# Interface mutations in a helical minibinder against a DUF2505 family protein

## The starting design

The starting design is an 84-residue minibinder that lays two helices against a largely hydrophobic surface of its target, a DUF2505 family protein. All structures and binding effects described here are inferred by computation, not observed in experiments.

Target sequence: MTHRFTVKAQIHNVSIDEFSKLAADPVMHEKVAKRIPGEDIQIHESKIENSIYTLKRSYNLEVNIPDIAKKLLKDAFRLKRTDITDLNSLSSTVDLGANIPLEAHCERLVTGDQQHLNIQLIWVVKVKLPLIGGMLEKHAENEIRRFSEIEIAIVEDELKTQLNRH

Starting design: HKKPTKEDIKEFKEEMKEVREDFKELKENFKKFLKIVKKVLDDFDGDVDEDTMKLFRQTYPGFVIVFVLILGKAQQATKKLLNN

Predicted starting complex, target first:
């Protein structure tokens, strides 16, 4: 069973050329990765080979749940994430894995002009569990939308900081 | 903190309706799951294959995770109302 959804956003006052330059810097991506709402963030790989930037990380997803449940379910919300960016096209993929049988894949499309960036995230989520899989996919969509929007806001802030445009 | 407005209360009621609907869906799915477990146990002849056992072991945490996520929605709605 497969659940597909799209997240769209705009970043204002940043050109596509400015984004292209800054997104080619691994330090930019690492800064964004360390700012996400998560605990015990570990970067396992950050490298460029043949104009492909690979960022592998793991972290405990920050979820809005009671603190006692966070302690009981800490391993369940531990995510492994791999971001692959083609530095020439700036096309990106994201793969998320969890300790439950949940997998998510994203294709990130960034377009723009001299004034805006248009960001489109195409997410596919799969949970192979009977009865509860559909509810897990629905709730995973809600959480993925939430952290995707937060991450885009962090990207905007980091871009504007580097461009001295606050 | 300031007193909630009529719009704050309306938003809270709408959010809590969604929470109640989510709990109802969870309850119905859990009832179905328990019927399946009961049938497996009633039909037990000494062996349940490993894939079936793995699936059951993973399904219980799935219910716990969804339950906790729905509780989180309720907690967030209450926090928004009380912090207005």

On the binder's first helix, D22 forms a salt bridge with target K138, E25 and L26 rest against target M135, and K32, F33 and I36 gather around the target loop residue L131. On the second helix, L55 and Q58 meet target P130 and P101, while F63 and V66 lie along the target helix that carries I132, M135 and L136. Binder I65, V68 and L69 reach another target helix, which carries A69, L73, A76 and F77. Both chains have an isoleucine at position 65.

Each variant is built on the best design so far, the incumbent, and compared with it.

## The hydrophobic centre

The first variant combines G62W and F63V on the second helix. G62 only grazes target I132 and L136, and F63 rests on target I132. The variant shows a large loss in predicted affinity. No reliable bound arrangement emerges, so the cause is uncertain: tryptophan may not fit where glycine lies close to the target, and valine may fall short of I132.

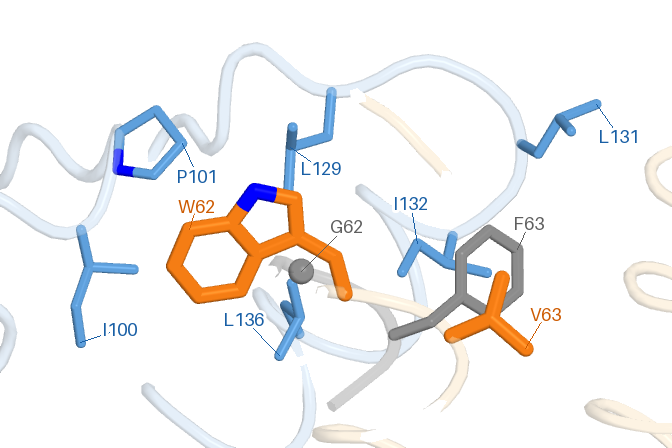
Binder mutations G62W and F63V beside target L131, I132 and L136, with old side chains in gray, new ones in orange and target residues in blue. These views use one predicted model apiece and draw its polar contacts as dashes; the text counts only contacts that most of the models share.

E25H and L26I alter two binder residues lying against target M135, while I65V shortens one that touches target A76, F77, I100 and L136. With these in place, the binder is expected to bind much worse, and it cannot be placed with confidence. Trimming so central an isoleucine may leave a cavity, although the other mutations could matter as much.

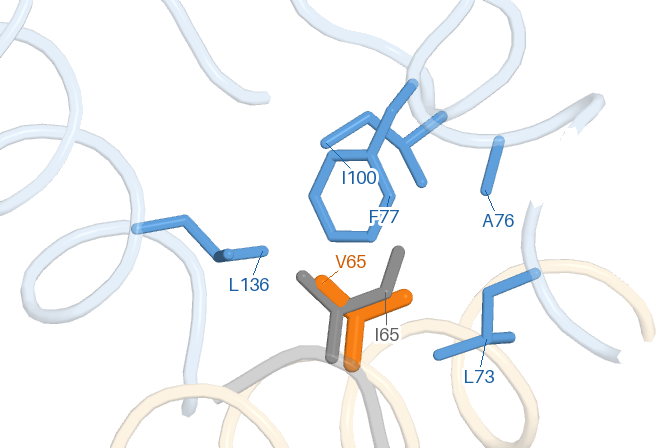
Binder I65V among target L73, A76, F77, I100 and L136.

N29K and V68F change one site on each helix. N29 makes only glancing contact with target L131 and M135, and V68 sits against target I65, A69 and L73. The resulting binder is predicted to be tighter than the incumbent, and both mutations are carried forward. K29 donates a hydrogen bond to the backbone of target L131 and lies along M135. F68 keeps the valine's partners, and binder I65, L69 and L71 gain contacts with target L73, I65 and P66, respectively. The lysine's reach and the ring's fuller packing may both contribute.

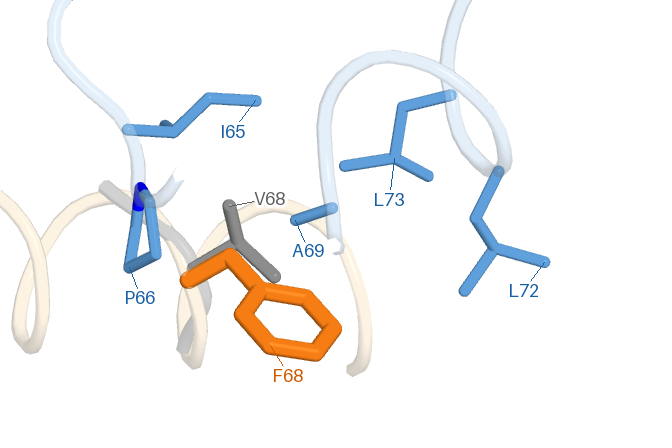
Binder V68F beside target I65, P66, A69, L72 and L73.

## Around target M135 and the N64 loop

The next variant carries E25V, V66R and Q76V. E25 touches target M135, V66 nestles among target I132, M135 and L136, and Q76 hydrogen-bonds to target N64. The prediction is that these mutations sharply reduce binding. V25 still meets M135, but R66 loses L136, and V76 touches N64 without the hydrogen bond. A charge in a nonpolar site and a lost polar interaction are both plausible costs.

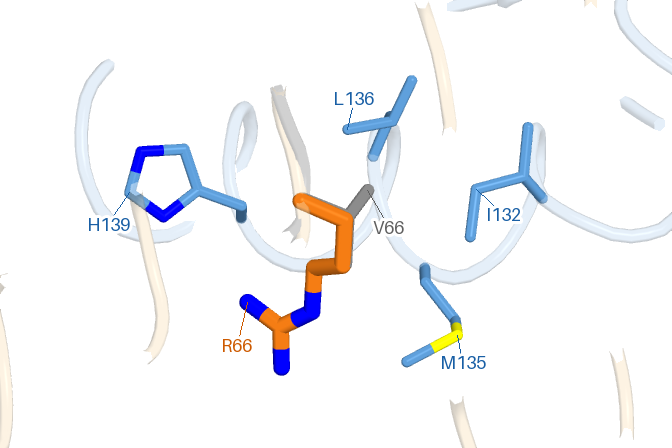
Binder V66R beside target I132, M135, L136 and H139.

E25M replaces the glutamate on target M135, and Q75V replaces a glutamine that brushes target I65 and P66. This variant gives a loss in predicted affinity. M25 stays on M135 and V75 only skims target N64, while binder L69 and L71 lose their contacts with target I65 and P66. Looser packing on that loop may outweigh a new contact between binder V64 and target L73.

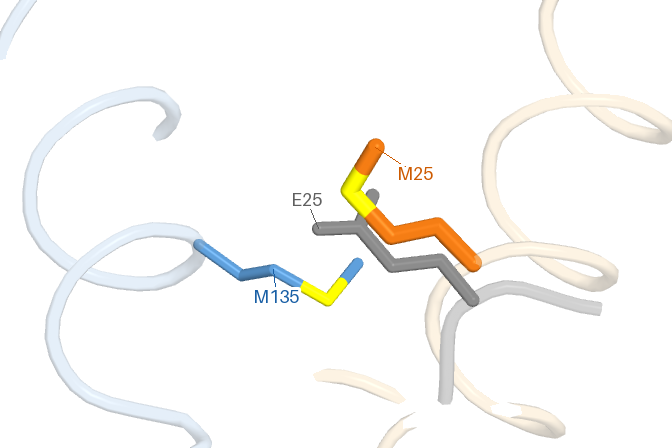
Binder E25M next to target M135.

D51E, V64I and T78I all lie on the second helix. D51 and T78 have no persistent partner on the target, and V64 just reaches target L73. With these in place, the binder is expected to bind about the same, and the incumbent stays. The new side chains engage the target no more than the old ones, which probably explains the result.

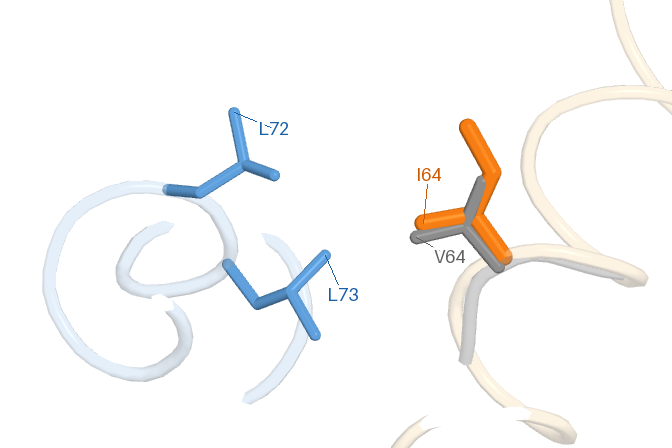
Binder V64I near target L72 and L73.

I70Y and L71M alter neighbours, of which I70 lightly touches target M135 and H139 and L71 rests on target P66. The resulting binder is modelled as looser than the incumbent. Y70 now presses against M135 and M71 retains P66, so the contacts do not explain the decline.

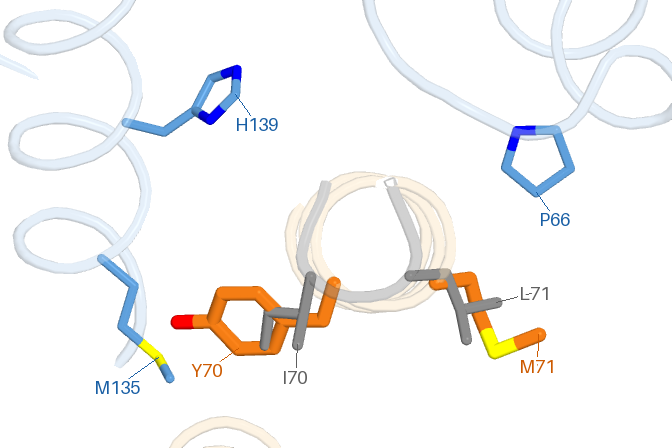
Binder I70Y and L71M with target P66, M135 and H139.

On the first helix, E25K reverses a charge beside target M135, and F33L removes a ring that lies on target L131. The pair is predicted to reduce binding. Both contacts survive, but K25 sits close to the positively charged target K138. Repulsion is a reasonable explanation, though the smaller side chain at binder position 33 may also cost something.

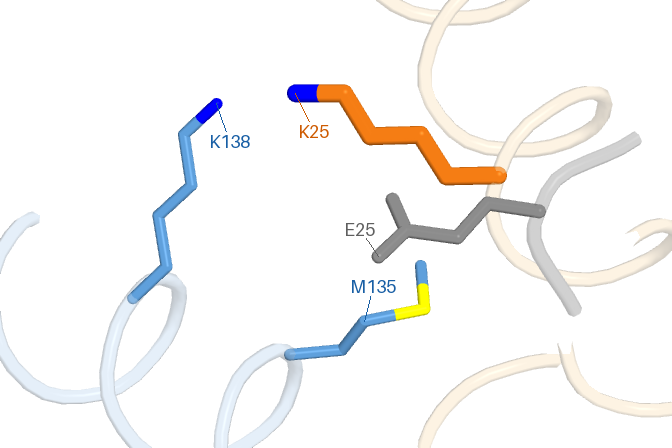
Binder E25K near target M135 and K138.

## Target I132 and the flanking surfaces

F63T, F68Y and Q75F span the second helix. F63 lies on target I132, F68 on target I65, A69 and L73, and Q75 at the fringe of target I65 and P66. The variant shows a large loss in predicted affinity. T63 scarcely reaches I132, and binder V66 loses that residue too. Y68 exchanges target L73 for P66 and F77, while F75 meets target N64. Uncovering I132 and accommodating a hydroxyl in a nonpolar patch may both be unfavourable.

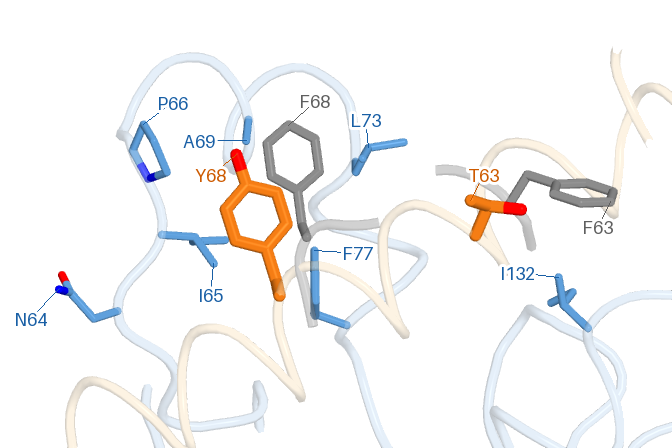
Binder F68Y and F63T with target I65, P66, A69, L73, F77 and I132.

L55M and F63V change the binder residues resting on target P130 and I132, respectively. With both in place, the binder is expected to bind worse. M55 keeps P130, but V63 makes only marginal contact with I132, and binder F33 loses target L131 as binder T59 picks it up. As with threonine, a short branched side chain at position 63 seems unable to cover what phenylalanine does.

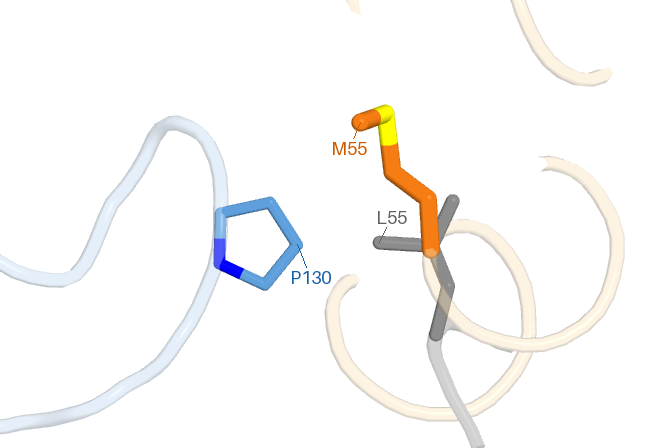
Binder L55M against target P130.

D22Y and E25M replace two acidic residues on the first helix. In the incumbent, D22 only brushes target M135 and H139, while E25 lies against M135. The resulting binder is predicted to be looser than the incumbent. Y22 grazes target M135 and K138, and M25 preserves the existing contact. The binder thus gives up negative charge near K138 for little new packing, which may account for the loss.

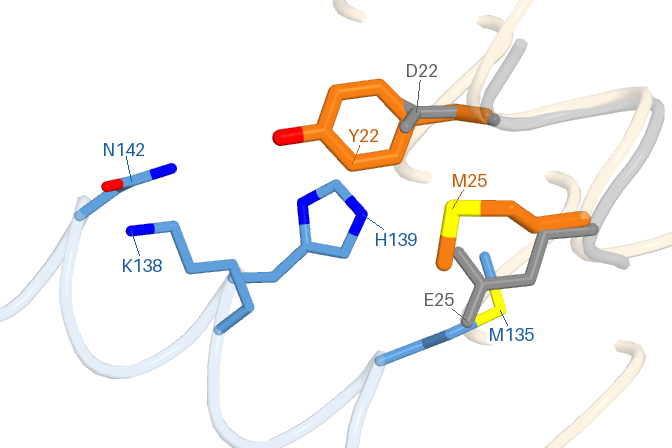
Binder D22Y and E25M beside target M135, K138, H139 and N142.

L26Q puts an amide in place of a leucine on target M135, and F68L replaces the ring lying on target I65, A69 and L73. The prediction is that they greatly reduce binding. The model finds no dependable placement, so new contacts cannot be assigned. Each mutation removes nonpolar surface from a different part of the interface, and either could be responsible.

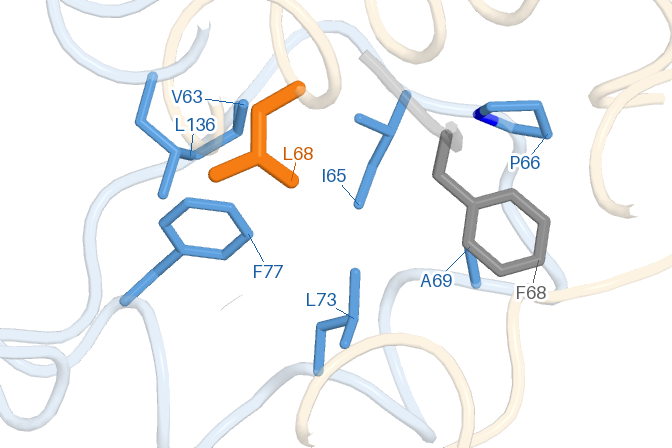
Binder F68L, with the variant laid onto the earlier design's pose, near target I65, P66, A69, L73 and F77.

F33Y, V66M and L71M come next. F33 touches target L131, V66 touches target I132, M135 and L136, and L71 touches target P66. Predicted affinity is roughly at parity, and the incumbent is retained. Each new side chain keeps its predecessor's partners, with some contacts shifting nearby. Position 66 appears to accept a longer residue that remains nonpolar. Because L71M is tolerated here, I70Y becomes the likelier cause of the earlier loss in which the two were paired.

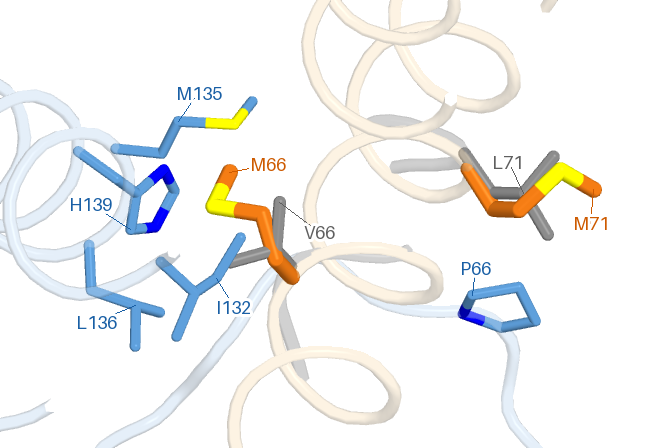
Binder V66M and L71M with target P66, I132, M135 and L136.

## Between target H139 and the V63 to P66 loop

D22M and Q75F alter two peripheral binder residues, one grazing target M135 and H139 and the other target I65 and P66. With these in place, the binder is expected to bind much worse. M22 hardly engages M135, and F75 settles on target N64, while binder L69 and L71 lose target I65 and P66. Every variant with a hydrophobic residue at position 75 loses that L69 contact, so such residues may disturb the fit against the loop. The same contact also disappears in variants at parity, however, and cannot alone explain so large a drop.

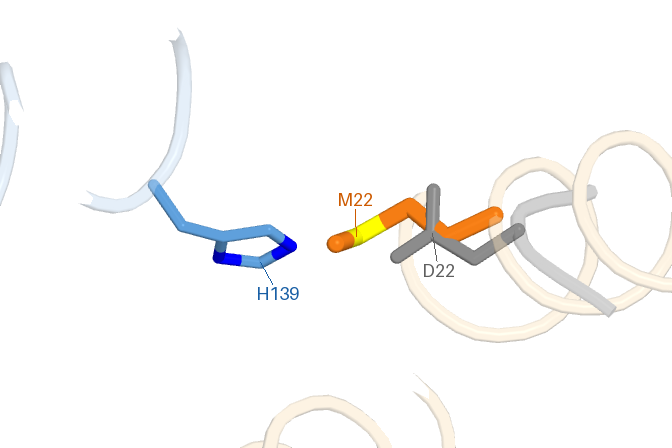
Binder D22M near target H139.

L26K, V66T and L69Y each introduce a polar group. L26 lies on target M135, V66 on target I132, M135 and L136, and L69 between target I65 and H139. The resulting binder is predicted to be far looser than the incumbent, and no trustworthy complex is obtained. Burying a charge or a hydroxyl without a partner is generally costly, though the individual effects cannot be separated here.

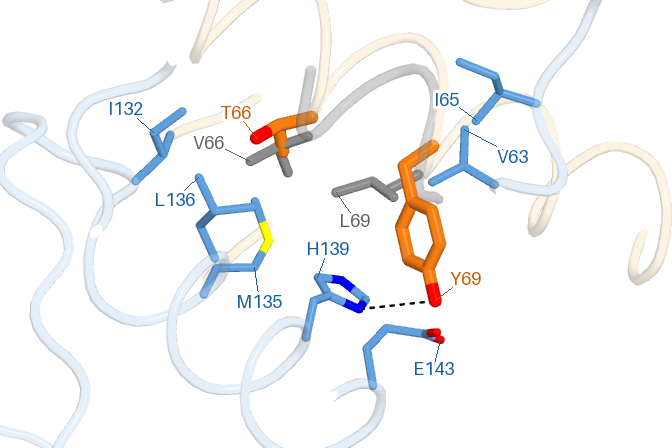
Binder L69Y and V66T among target I65, I132, M135, L136, H139 and E143.

T59I, V64I and L69F enlarge three side chains on the second helix. T59 skims target L129 and P130, V64 skims target L73, and L69 touches target I65 and H139. The combination is predicted to enhance binding and becomes the incumbent. F69 keeps the leucine's partners and adds target F77 and E143, and I59 settles on target L131, although binder K29 loses its packing against M135. I64 remains marginal, as in the earlier variant at parity, so fuller packing at positions 59 and 69 is the likelier source of the gain.

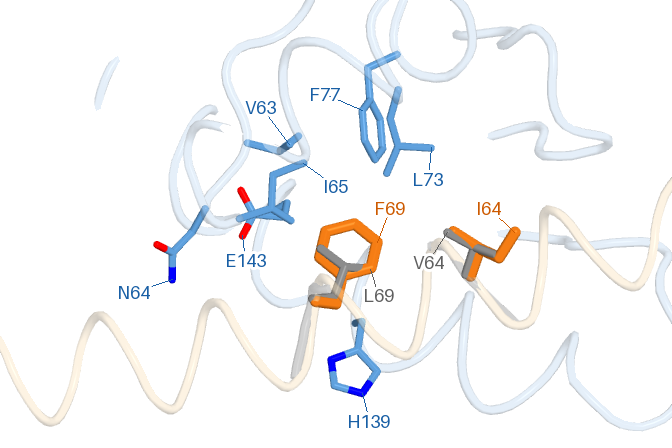
Binder L69F and V64I with target V63, I65, L73, F77, H139 and E143.

## Target I100 and the adjoining helices

F56L and P61L change two residues on the second helix, neither of which has a lasting contact with the target. The variant gives a gain in predicted affinity, and both mutations are carried forward. L61 now rests on target I100, while L56 still has no steady partner. Binder K29 shows both its hydrogen bond to the target L131 backbone and its packing on M135, and binder I59 moves from target L131 to P130, taking over from binder L55. Leucine at 61 may help by adding a nonpolar contact and by restoring the helical backbone hydrogen bond that proline cannot donate, but a contribution from F56L is not excluded.

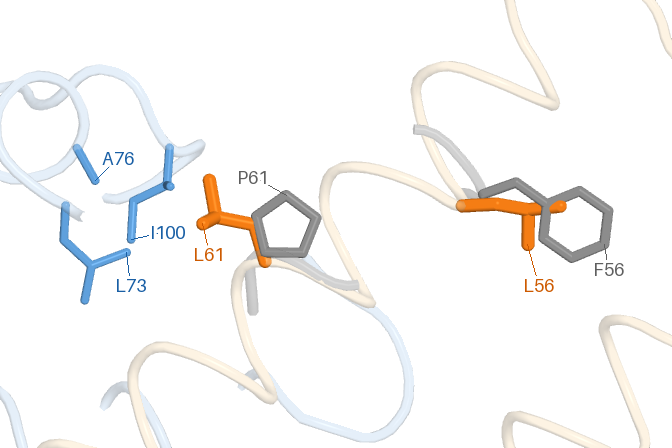
Binder P61L and F56L with target L73, A76 and I100.

F63W enlarges the ring on target I132, and F68V restores the starting valine at a site that now touches target I65, P66, A69 and L73. With both in place, the binder is expected to bind worse. W63 makes only slight contact with I132 despite its size. V68 touches target I65 and F77 but gives up the ring's other partners, and binder I65, F69 and L71 lose target L73, I65 and P66, respectively. These losses mirror the contacts gained when F68 arrived, suggesting that its ring supports the packing of its neighbours.

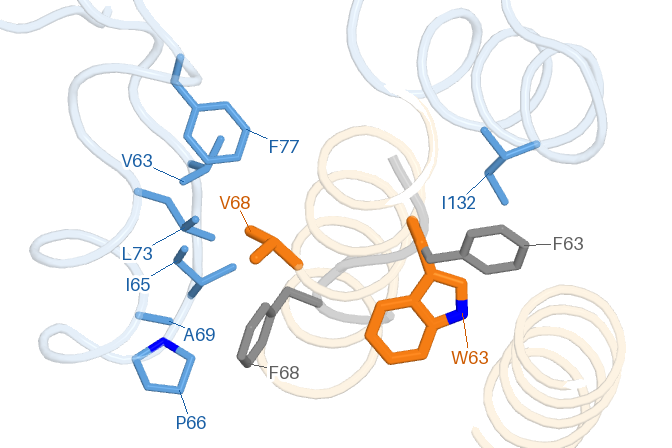
Binder F68V and F63W with target I65, P66, A69, L73, F77 and I132.

## The whole interface

The best design carries N29K, F56L, T59I, P61L, V64I, V68F and L69F. It is predicted to bind far better than the starting design, and its interface is modelled with confidence.

Final design: HKKPTKEDIKEFKEEMKEVREDFKELKEKFKKFLKIVKKVLDDFDGDVDEDTMKLLRQIYLGFIIVFFFILGKAQQATKKLLNN

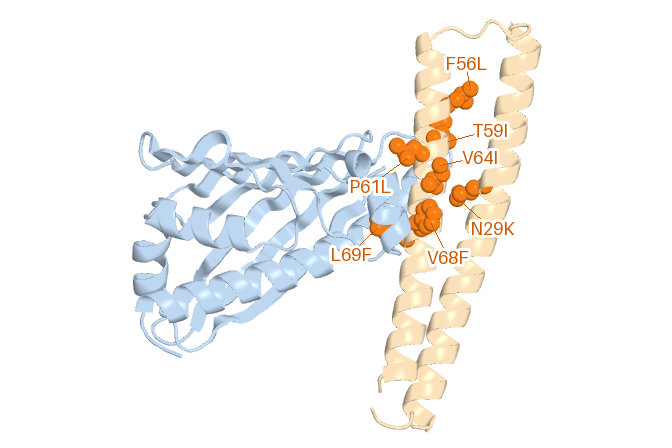
The final complex, with the target in pale blue, the binder in pale orange and side chains that differ from the start as orange spheres.

The predictions favor a continuous hydrophobic face on the binder's second helix, although mutations are always tested in groups and single-site preferences remain inferences. Phenylalanine at binder position 68 covers target I65, P66, A69 and L73, and another at 69 spans target V63, I65, F77, L136, H139 and E143. Beside them, the favored residues are isoleucine at 65, valine or methionine at 66, and phenylalanine at 63, where smaller and larger replacements alike lose close contact with target I132. Aliphatic residues at 59 and 61 extend this face to target P130 and I100, and leucine or methionine at 71 covers target P66.

On the first helix, the predictions favor leucine at 26 against target M135, lysine at 29 to reach the backbone of target L131, and an aromatic residue at 33 against that leucine's side chain. They also favor keeping acidic residues at 22 and 25, near target K138.

The changes to avoid are those that accompany weaker predicted binding: polar or charged groups at binder positions 26, 66, 68 and 69, smaller side chains at 63, 65 and 68, and bulky aromatics at 62 and 70. The same holds for hydrophobic replacements at the polar rim positions 22, 25, 75 and 76. Added nonpolar bulk is favored where it fits the target's hydrophobic surface, with the rim left polar.